User: How does an antibody grip a surface where acidic and basic side chains crowd around a few small hydrophobic ones? That is the problem posed by this KTSC domain-containing protein from Methylomonas.

Target: MQMQAVKSSTIEVVGYDKDSRKMRVAFKDRPVQEFCHVPEQLFSDFLKARSKNRFYKRHLQNLFPC

Starting antibody Fv: VH: EVQLVESGGGLVQPGGSLRLSCAASGYTFSSFFMHWVRQAPGKGLEWIGGILPIEGLTIFSPKFKGRFTISADTSKNTAYLQMNSLRAEDTAVYYCARLPQRRLKAYWGQGTLVTVSS VL: DIQMTQSPSSLSASVGDRVTITCRASSSVSDSDLHWYQQKPGKAPKLLIYSATNLQSGVPSRFSGSRSGTDFTLTISSLQPEDFATYYCQQRDSSTLRVTFGQGTKVEIK

Structure prediction before any mutation:
């Protein structure tokens, strides 16, 4: 999937594949996390979030297991 | 403990090619950027590029894009630097490194010497 | 790309002197993206200071890092004979993910 840089204190790059509905989050100092069955709108909202770390914790962490 | 071991350096003729390897152990290789940095004799450190192995995402210094490529094999925990069309000015010690980010500790290999000479 | 201008390019000092080395960024760099290394001849670089101000484990407390605007400073409070080395700053541009080293500062002991 295509990865893009984001402005965040904790997150380096992120990517989403709309066909597989998978999302990946690469952190600066933690292992990469993968999420499954992620709606495209949720990824769009993540990209718009003022704090991507807070968005991750509230809306992604432990909510879209593979 | 984290270890990085470069290999593949040596003497090569101008115009030749060489592939360097960086074998990594002691951490989740696929999840963190691995960087190549070189140092010509008596000169400063020069960043070549890096790779995020799980995605194969590469980033390059504009100077090196085109002649050098970076790849990784996550099944072997190994990153590679492919160098083509080598010139005398490419003579340097080549390091692989995991560079610091937030709490991520830095690690460097001991370097491998590449000499480009007739 | 962000340019890092390191100064001075070299200096000579006596044991016990206070030494300062500066890296100036061409644009804003986060503290978390600026690091300092020591390199001795024939050795890989050794991390001294990470995230602008944090002393790496095992590094003597005479080393410190600070920031004023786009100027980042490495200080050796009392120079020792083993501090003869070349020092580099290193930054990462968070938008491009590209890395830049300063050109280095060679510290010679008189």
């Amino acid at each position: 999937m295509q990865m893009q840089a984001v402005k965040s204190s904790t997150i380096e790059v992120v990517g989403y594949d709309k066909d597989s509905r998978k999302m990946r989050v690469a952190f600066k100092d933690r292992p990469v996390q993968e999420f499954c069955h992620v709606p495209e709108q949720l990824f769009s909202d993540f990209l718009k979030a003022r704090s991507k770390n807070r968005f991750y914790k509230r809306h992604l962490q432990n909510l879209f297991p593979c | 403990e984290v270890q990085l071991v470069e290999s593949g350096g040596g003497l090569v003729q101008p115009g030749g090619s060489l592939r360097l390897s960086c074998a990594a152990s002691g951490y989740t290789f696929s999840s963190f950027f691995m960087h190549w940095v070189r140092q010509a004799p008596g000169k400063g450190l020069e960043w070549i590029g890096g790779i995020l192995p799980i995605e194969g995402l590469t980033i390059f210094s504009p100077k090196f894009k085109g002649r050098f490529t970076i790849s990784a094999d996550t099944s072997k925990n190994t990153a590679y630097l492919q160098m083509n069309s080598l010139r005398a000015e490419d003579t340097a010690v080549y390091y692989c490194a995991r560079l610091p980010q937030r709490r991520l500790k830095a690690y460097w290999g001991q370097g491998t010497l590449v000499t480009v000479s007739s | 790309d962000i340019q890092m201008t390191q100064s001075p390019s070299s200096l000579s000092a006596s044991v016990g002197d206070r030494v300062t080395i500066t890296c100036r960024a061409s644009s804003s760099v986060s503290d978390s993206d600026l690091h300092w290394y020591q390199q001795k001849p024939g050795k890989a670089p050794k991390l001294l200071i990470y995230s602008a101000t944090n002393l790496q484990s095992g590094v003597p407390s005479r080393f410190s890092g600070s920031r004023s605007g786009t100027d980042f400073t490495l200080t050796i409070s009392s120079l020792q004979p083993e501090d003869f080395a070349t020092y580099y700053c290193q930054q990462r541009d968070s938008s491009t993910l590209r890395v830049t080293f300063g050109q280095g500062t060679k510290v010679e002991i008189k």

Advisor: Burying a charge costs energy unless it finds a partner, so shape and charge both matter. The site spans strands and loops, with Glu12, Arg24, Lys28 and Asp29 alongside Pro31 and Val32. H: and L: mark the antibody's heavy and light chains, target residues have no prefix, and numbering runs sequentially along each chain. All structures and binding changes here are computed, not measured in the lab.

User: Is H: isoleucine 54 to tryptophan worth synthesizing for tighter binding?

Advisor: Probably not; predicted binding is about the same. In CDR-H2, H:Ile54 rests against Val32. Tryptophan keeps that contact and reaches Arg24 and Glu34, so there seems to be room for the ring but little reward. The starting design remains the current lead.

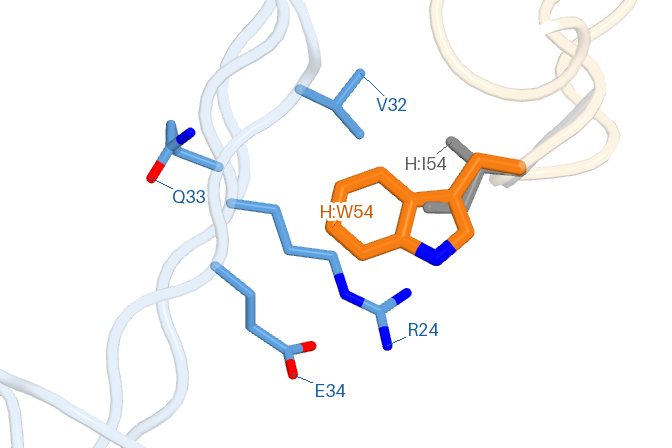
H: isoleucine 54 to tryptophan near Arg24, Val32 and Glu34, with the old side chain gray, the new one orange and target residues blue. In every panel, a dashed line is a polar contact in that particular model; the discussion ignores those that don't recur across predictions.

User: Is L: serine 94 to isoleucine beneficial, detrimental or neutral?

Advisor: Strongly detrimental, by prediction. L:Ser94 in CDR-L3 only grazes Ala5, yet the variant has no reliable placement on the target. A branched, hydrophobic side chain may disturb the loop, though such a faint contact explains little.

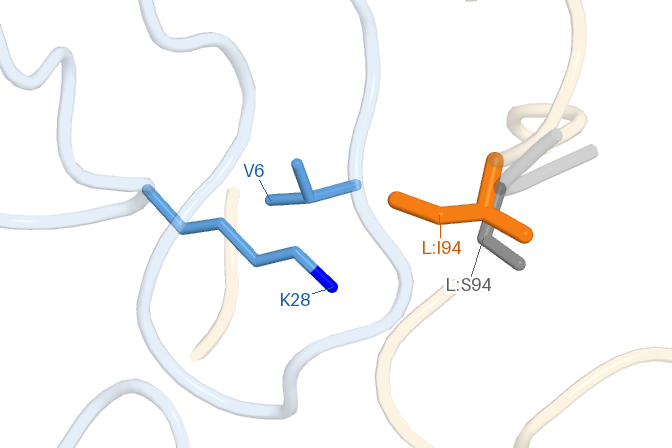
L: serine 94 to isoleucine, with Val6 and Lys28.

User: Would H: serine 31 to valine plus H: glutamine 101 to arginine hurt binding?

Advisor: Yes, they are predicted to hurt badly. H:Ser31 in CDR-H1 lies against Pro31 and Val32 and hydrogen-bonds to the Val32 backbone. H:Gln101 in CDR-H3 hydrogen-bonds to Glu12 and leans on Lys28. No dependable pose emerges for the variant. Valine lacks a hydroxyl and arginine could repel Lys28, but neither can be blamed individually.

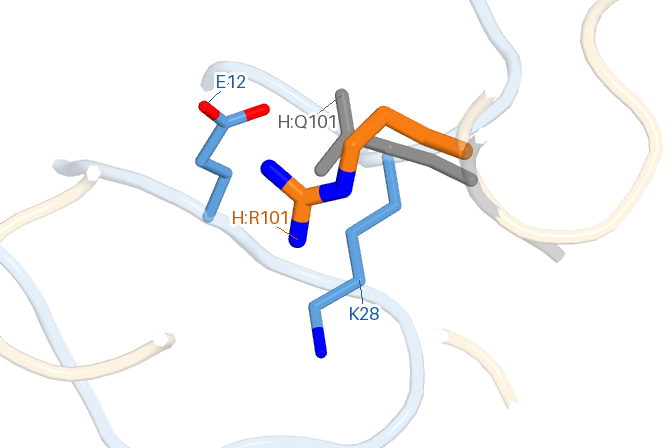
H: glutamine 101 to arginine, with Glu12 and Lys28.

User: Does H: methionine 34 to leucine with H: glutamine 101 to glycine compromise recognition?

Advisor: No, predicted recognition improves, and this becomes the current lead. Position H:34 in CDR-H1 has no steady target contact either way. H:Gly101 gives up the Glu12 hydrogen bond and just brushes Lys28 and Asp29.

Next door, H:Arg102 loses its packing against Thr10 and Asp29 and its Asp29 salt bridge, gaining contact with Ser9 and a backbone hydrogen bond to Asp29. H:Ile54 also reaches Arg24. Glycine may let the loop settle differently, but leucine could contribute from within the antibody.

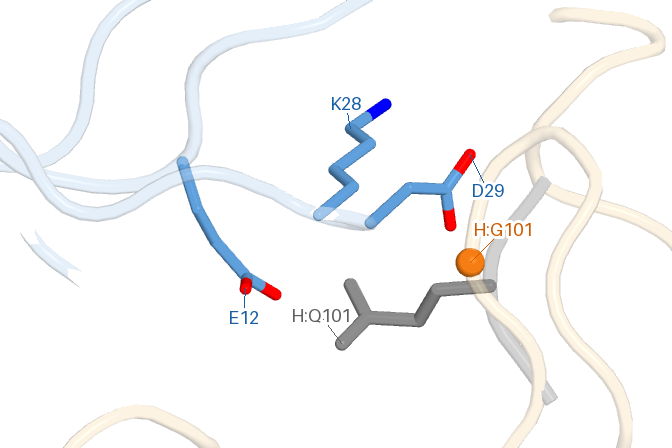
H: glutamine 101 to glycine, with Glu12, Lys28 and Asp29.

User: Tell me if H: glycine 101 to aspartate compromises binding.

Advisor: Yes, predicted binding falls sharply, and the light touch on Lys28 and Asp29 gives way to an uncertain pose. Aspartate might pair with Lys28, but it also brings negative charge near Glu12 and Asp29. Repulsion is plausible, since neutral glutamine and glycine are both accommodated.

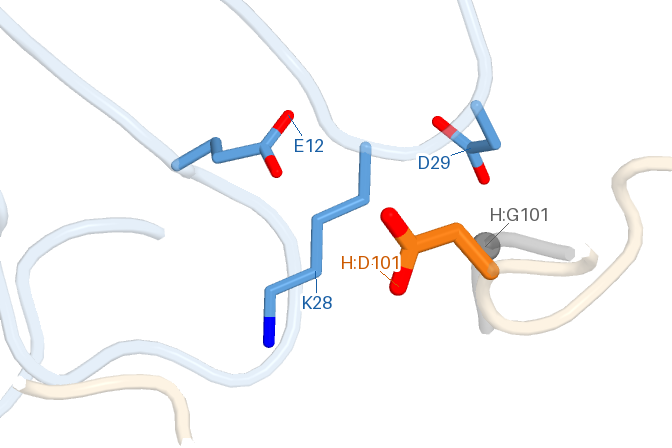
H: glycine 101 to aspartate, with Glu12, Lys28 and Asp29.

User: Relative to the current lead, does L: serine 30 to aspartate bind tighter or looser?

Advisor: Neither; predicted affinity is about equal. This CDR-L1 position makes no lasting target contact with either residue, so the new charge apparently has nothing to act on. The serine stays.

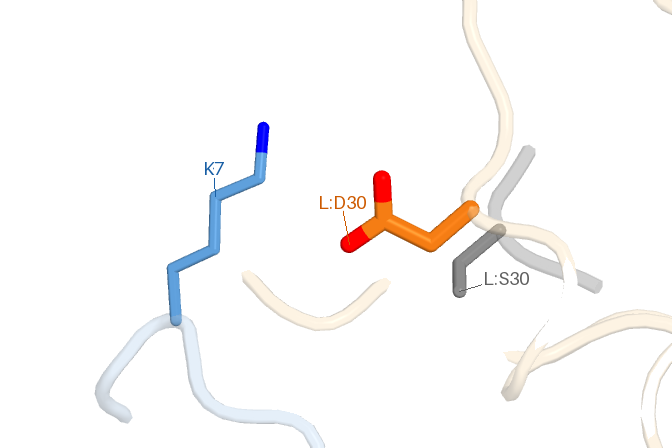
L: serine 30 to aspartate, with Lys7.

User: Is L: serine 32 to tryptophan worth making?

Advisor: Likely yes; it is predicted to bind better and becomes the current lead. L:Ser32, also in CDR-L1, scarcely reaches Lys28, whereas tryptophan lies against Ser8 and Ser9. Those small residues plausibly let a broad ring approach the target loop and cover more surface.

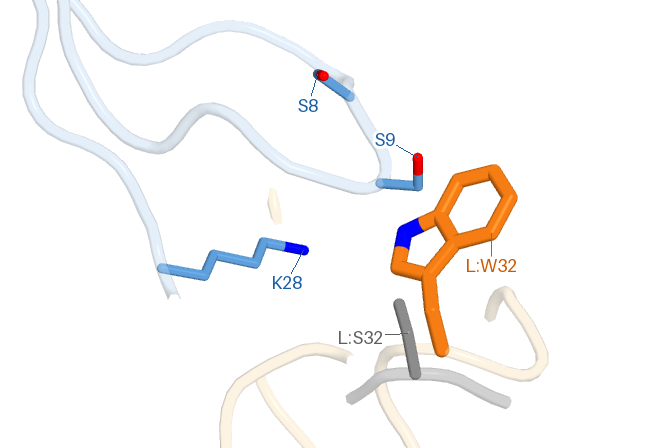
L: serine 32 to tryptophan, with Ser8, Ser9 and Lys28.

User: On that background, how would you label L: serine 30 to aspartate?

Advisor: Neutral, in the predictions. L:Ser30 now skims Lys7, and aspartate forms a salt bridge with it. Meanwhile H:Arg102 loses a hydrogen bond to Ser9 and gains contact with Thr10. These changes may cancel, or the bridge may barely repay the cost of displacing water. The mutation is not kept.

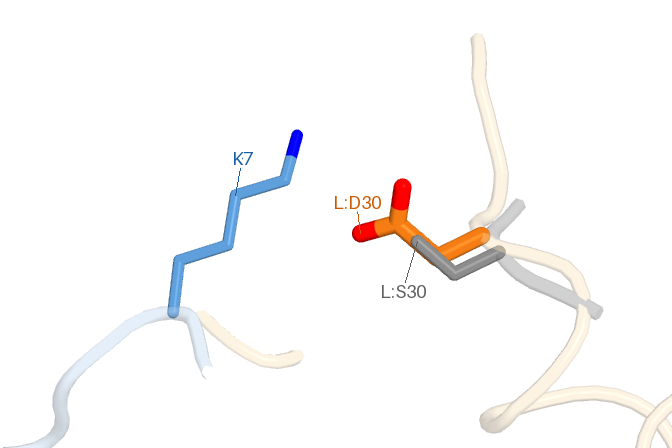
L: serine 30 to aspartate, with Lys7.

User: Would H: glycine 101 to alanine plus L: leucine 97 to tryptophan hurt?

Advisor: Yes, the predicted loss is large, with no trustworthy pose. In the current lead, H:Gly101 brushes Lys28 and Asp29, while L:Leu97 in CDR-L3 nestles against Ala5 and Val13. Tryptophan could overfill that hydrophobic spot, or alanine could restrict CDR-H3; this round cannot separate them.

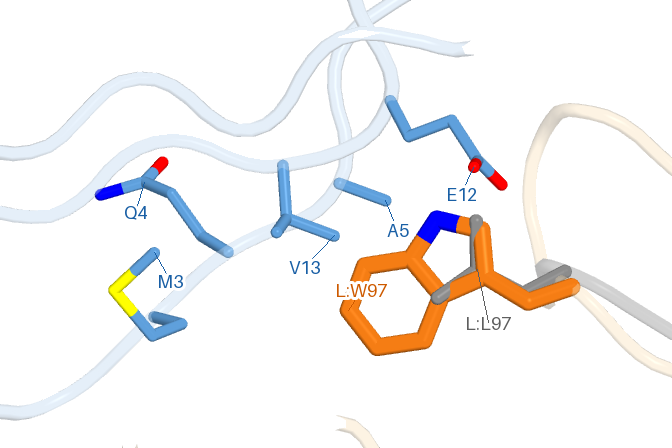
L: leucine 97 to tryptophan, with Ala5, Glu12 and Val13.

User: Does H: arginine 102 to glycine compromise recognition?

Advisor: No, modelled recognition improves, making this the current lead. The CDR-H3 arginine contacts and hydrogen-bonds to Ser9, and has its backbone hydrogen bond to Asp29. Glycine only grazes Ser9, Lys28 and Asp29. The contacts alone don't explain the gain; perhaps a long cation near Lys28 costs more than it contributes.

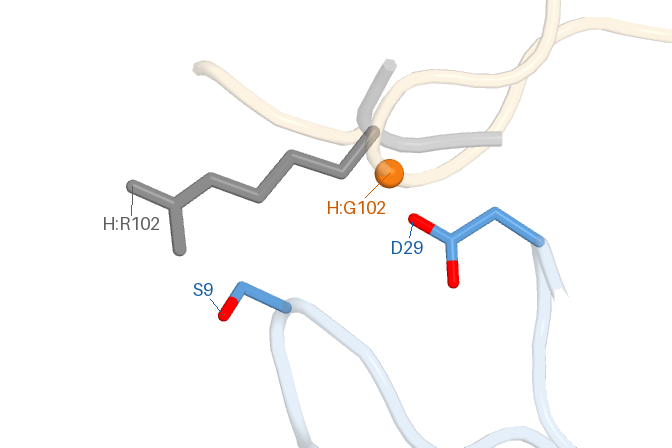
H: arginine 102 to glycine, with Ser9 and Asp29.

User: Tell me whether H: arginine 103 to asparagine compromises binding.

Advisor: Yes, binding is predicted to weaken. Both residues make the same backbone hydrogen bond from CDR-H3 to Asp29, so the contacts leave this unexplained. Arginine may offer longer-range attraction to that acid, or support the loop's shape.

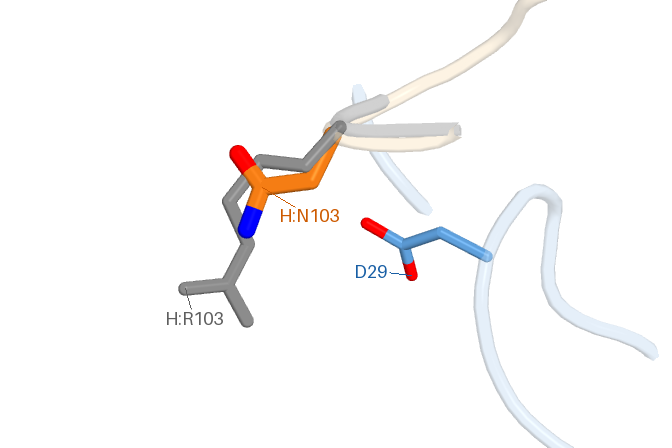
H: arginine 103 to asparagine, with Asp29.

User: Is H: phenylalanine 33 to lysine tighter or looser than the current lead?

Advisor: Much looser, as modelled. H:Phe33 in CDR-H1 presses against Glu12. Lysine keeps that contact and adds a salt bridge, but H:Ser31 loses its hydrogen bond to the Val32 backbone and H:Phe32 leaves Lys28. The ring may hold its neighbours in position in a way that a flexible, charged chain cannot.

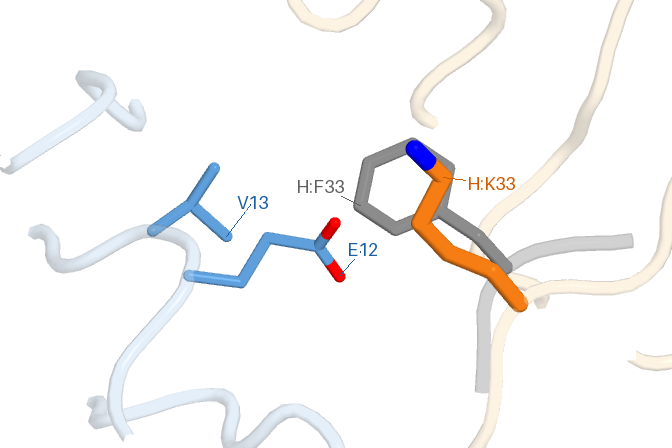
H: phenylalanine 33 to lysine, with Glu12 and Val13.

User: Is H: isoleucine 54 to proline worth synthesizing?

Advisor: No, it probably binds far worse. Proline loses isoleucine's contact with Val32 and hardly touches Arg24, and the pose shifts. H:Ser31 trades its packing and original hydrogen bond at Val32 for a backbone-to-backbone bond, and H:Phe32 loses Lys28. New contacts, H:Leu52 against Val32 and a backbone hydrogen bond between H:Ser30 and Arg24, don't appear to compensate. Since tryptophan is tolerated, proline's short reach or constrained backbone is the likely trouble.

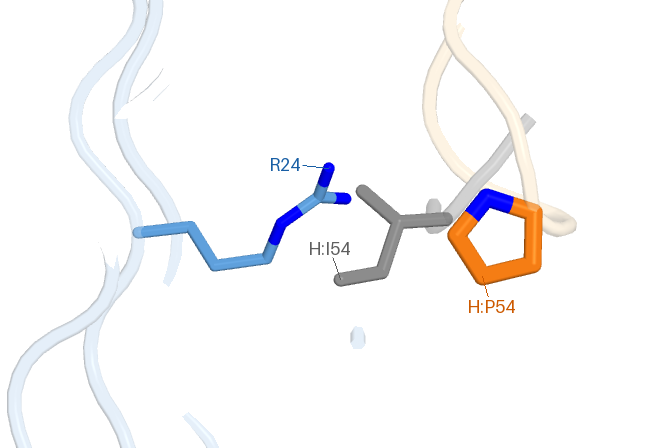
H: isoleucine 54 to proline near Arg24, with the old binder laid onto the new pose.

User: Which label fits H: glutamate 55 to serine?

Advisor: Detrimental, according to the prediction. H:Glu55 in CDR-H2 lies against Met3 and Arg24 and forms a salt bridge with the arginine. Serine, short and uncharged, barely reaches either. H:Phe33 picks up Val13, but that seemingly cannot replace the lost packing and charge pairing.

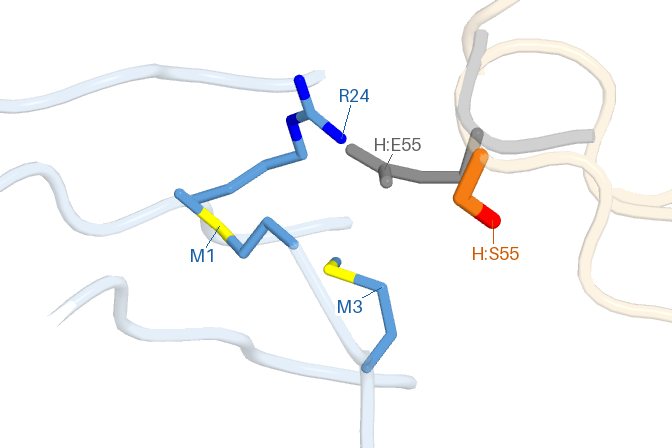
H: glutamate 55 to serine, with Met3 and Arg24.

User: Would H: phenylalanine 33 to tryptophan with H: glycine 101 to aspartate hurt?

Advisor: Yes, severely, the predictions say. H:Phe33 sits against Glu12 and H:Gly101 skims Lys28 and Asp29, but the variant has no convincing pose. That aspartate alone causes a similar predicted loss in an earlier round, so tryptophan's own effect remains unknown.

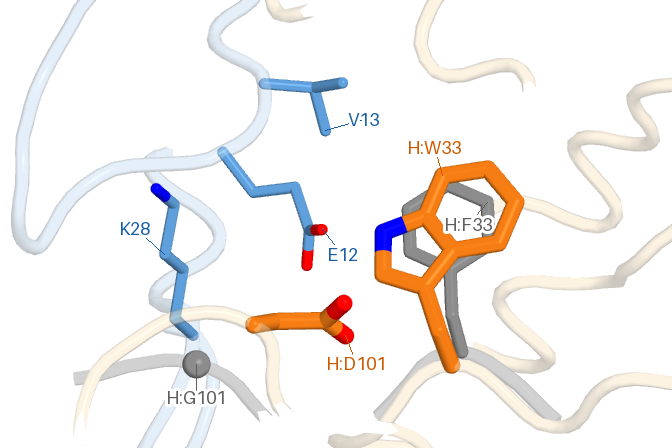
H: glycine 101 to aspartate and H: phenylalanine 33 to tryptophan near Glu12, Val13 and Lys28, with the variant laid onto the earlier design's pose.

User: Which design comes out best overall?

Advisor: The one carrying H: methionine 34 to leucine, H: glutamine 101 to glycine, H: arginine 102 to glycine and L: serine 32 to tryptophan. It is predicted to bind far better than the start, with a confidently modelled interface.

Final design: VH: EVQLVESGGGLVQPGGSLRLSCAASGYTFSSFFLHWVRQAPGKGLEWIGGILPIEGLTIFSPKFKGRFTISADTSKNTAYLQMNSLRAEDTAVYYCARLPGGRLKAYWGQGTLVTVSS VL: DIQMTQSPSSLSASVGDRVTITCRASSSVSDWDLHWYQQKPGKAPKLLIYSATNLQSGVPSRFSGSRSGTDFTLTISSLQPEDFATYYCQQRDSSTLRVTFGQGTKVEIK

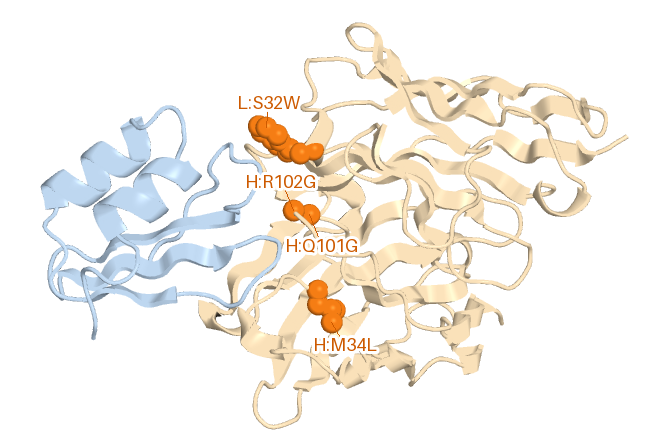
The whole final complex, with the target pale blue, the binder pale orange and side chains that differ from the start as orange spheres.

User: What does this target want from a binder?

Advisor: The predictions favor close packing with selectively placed charges. H:Ser31 hydrogen-bonds to the Val32 backbone, aromatic H:Phe32 covers Lys28 through Pro31, and H:Phe33 meets Glu12. Position H:54 suits a hydrophobic side chain that reaches Val32, and L:32 a large ring against Ser8 and Ser9. L:Leu97 covers Ala5 and Val13.

H:Glu55 supplies a long acid for Arg24. L:Asp33 pairs with Lys28 and L:Arg92 with Glu12, though neither is tested by mutation. In CDR-H3, the predictions favor glycine at H:102 and, less certainly, H:101, followed by H:Arg103 and H:Leu104 at Asp29.

They argue against aspartate at H:101, lysine at H:33, proline at H:54, isoleucine at L:94, serine at H:55 and asparagine at H:103. Nor do they reward a salt bridge for its own sake: the one added to Lys7 brings no predicted gain, and the one added to Glu12 accompanies a large predicted loss.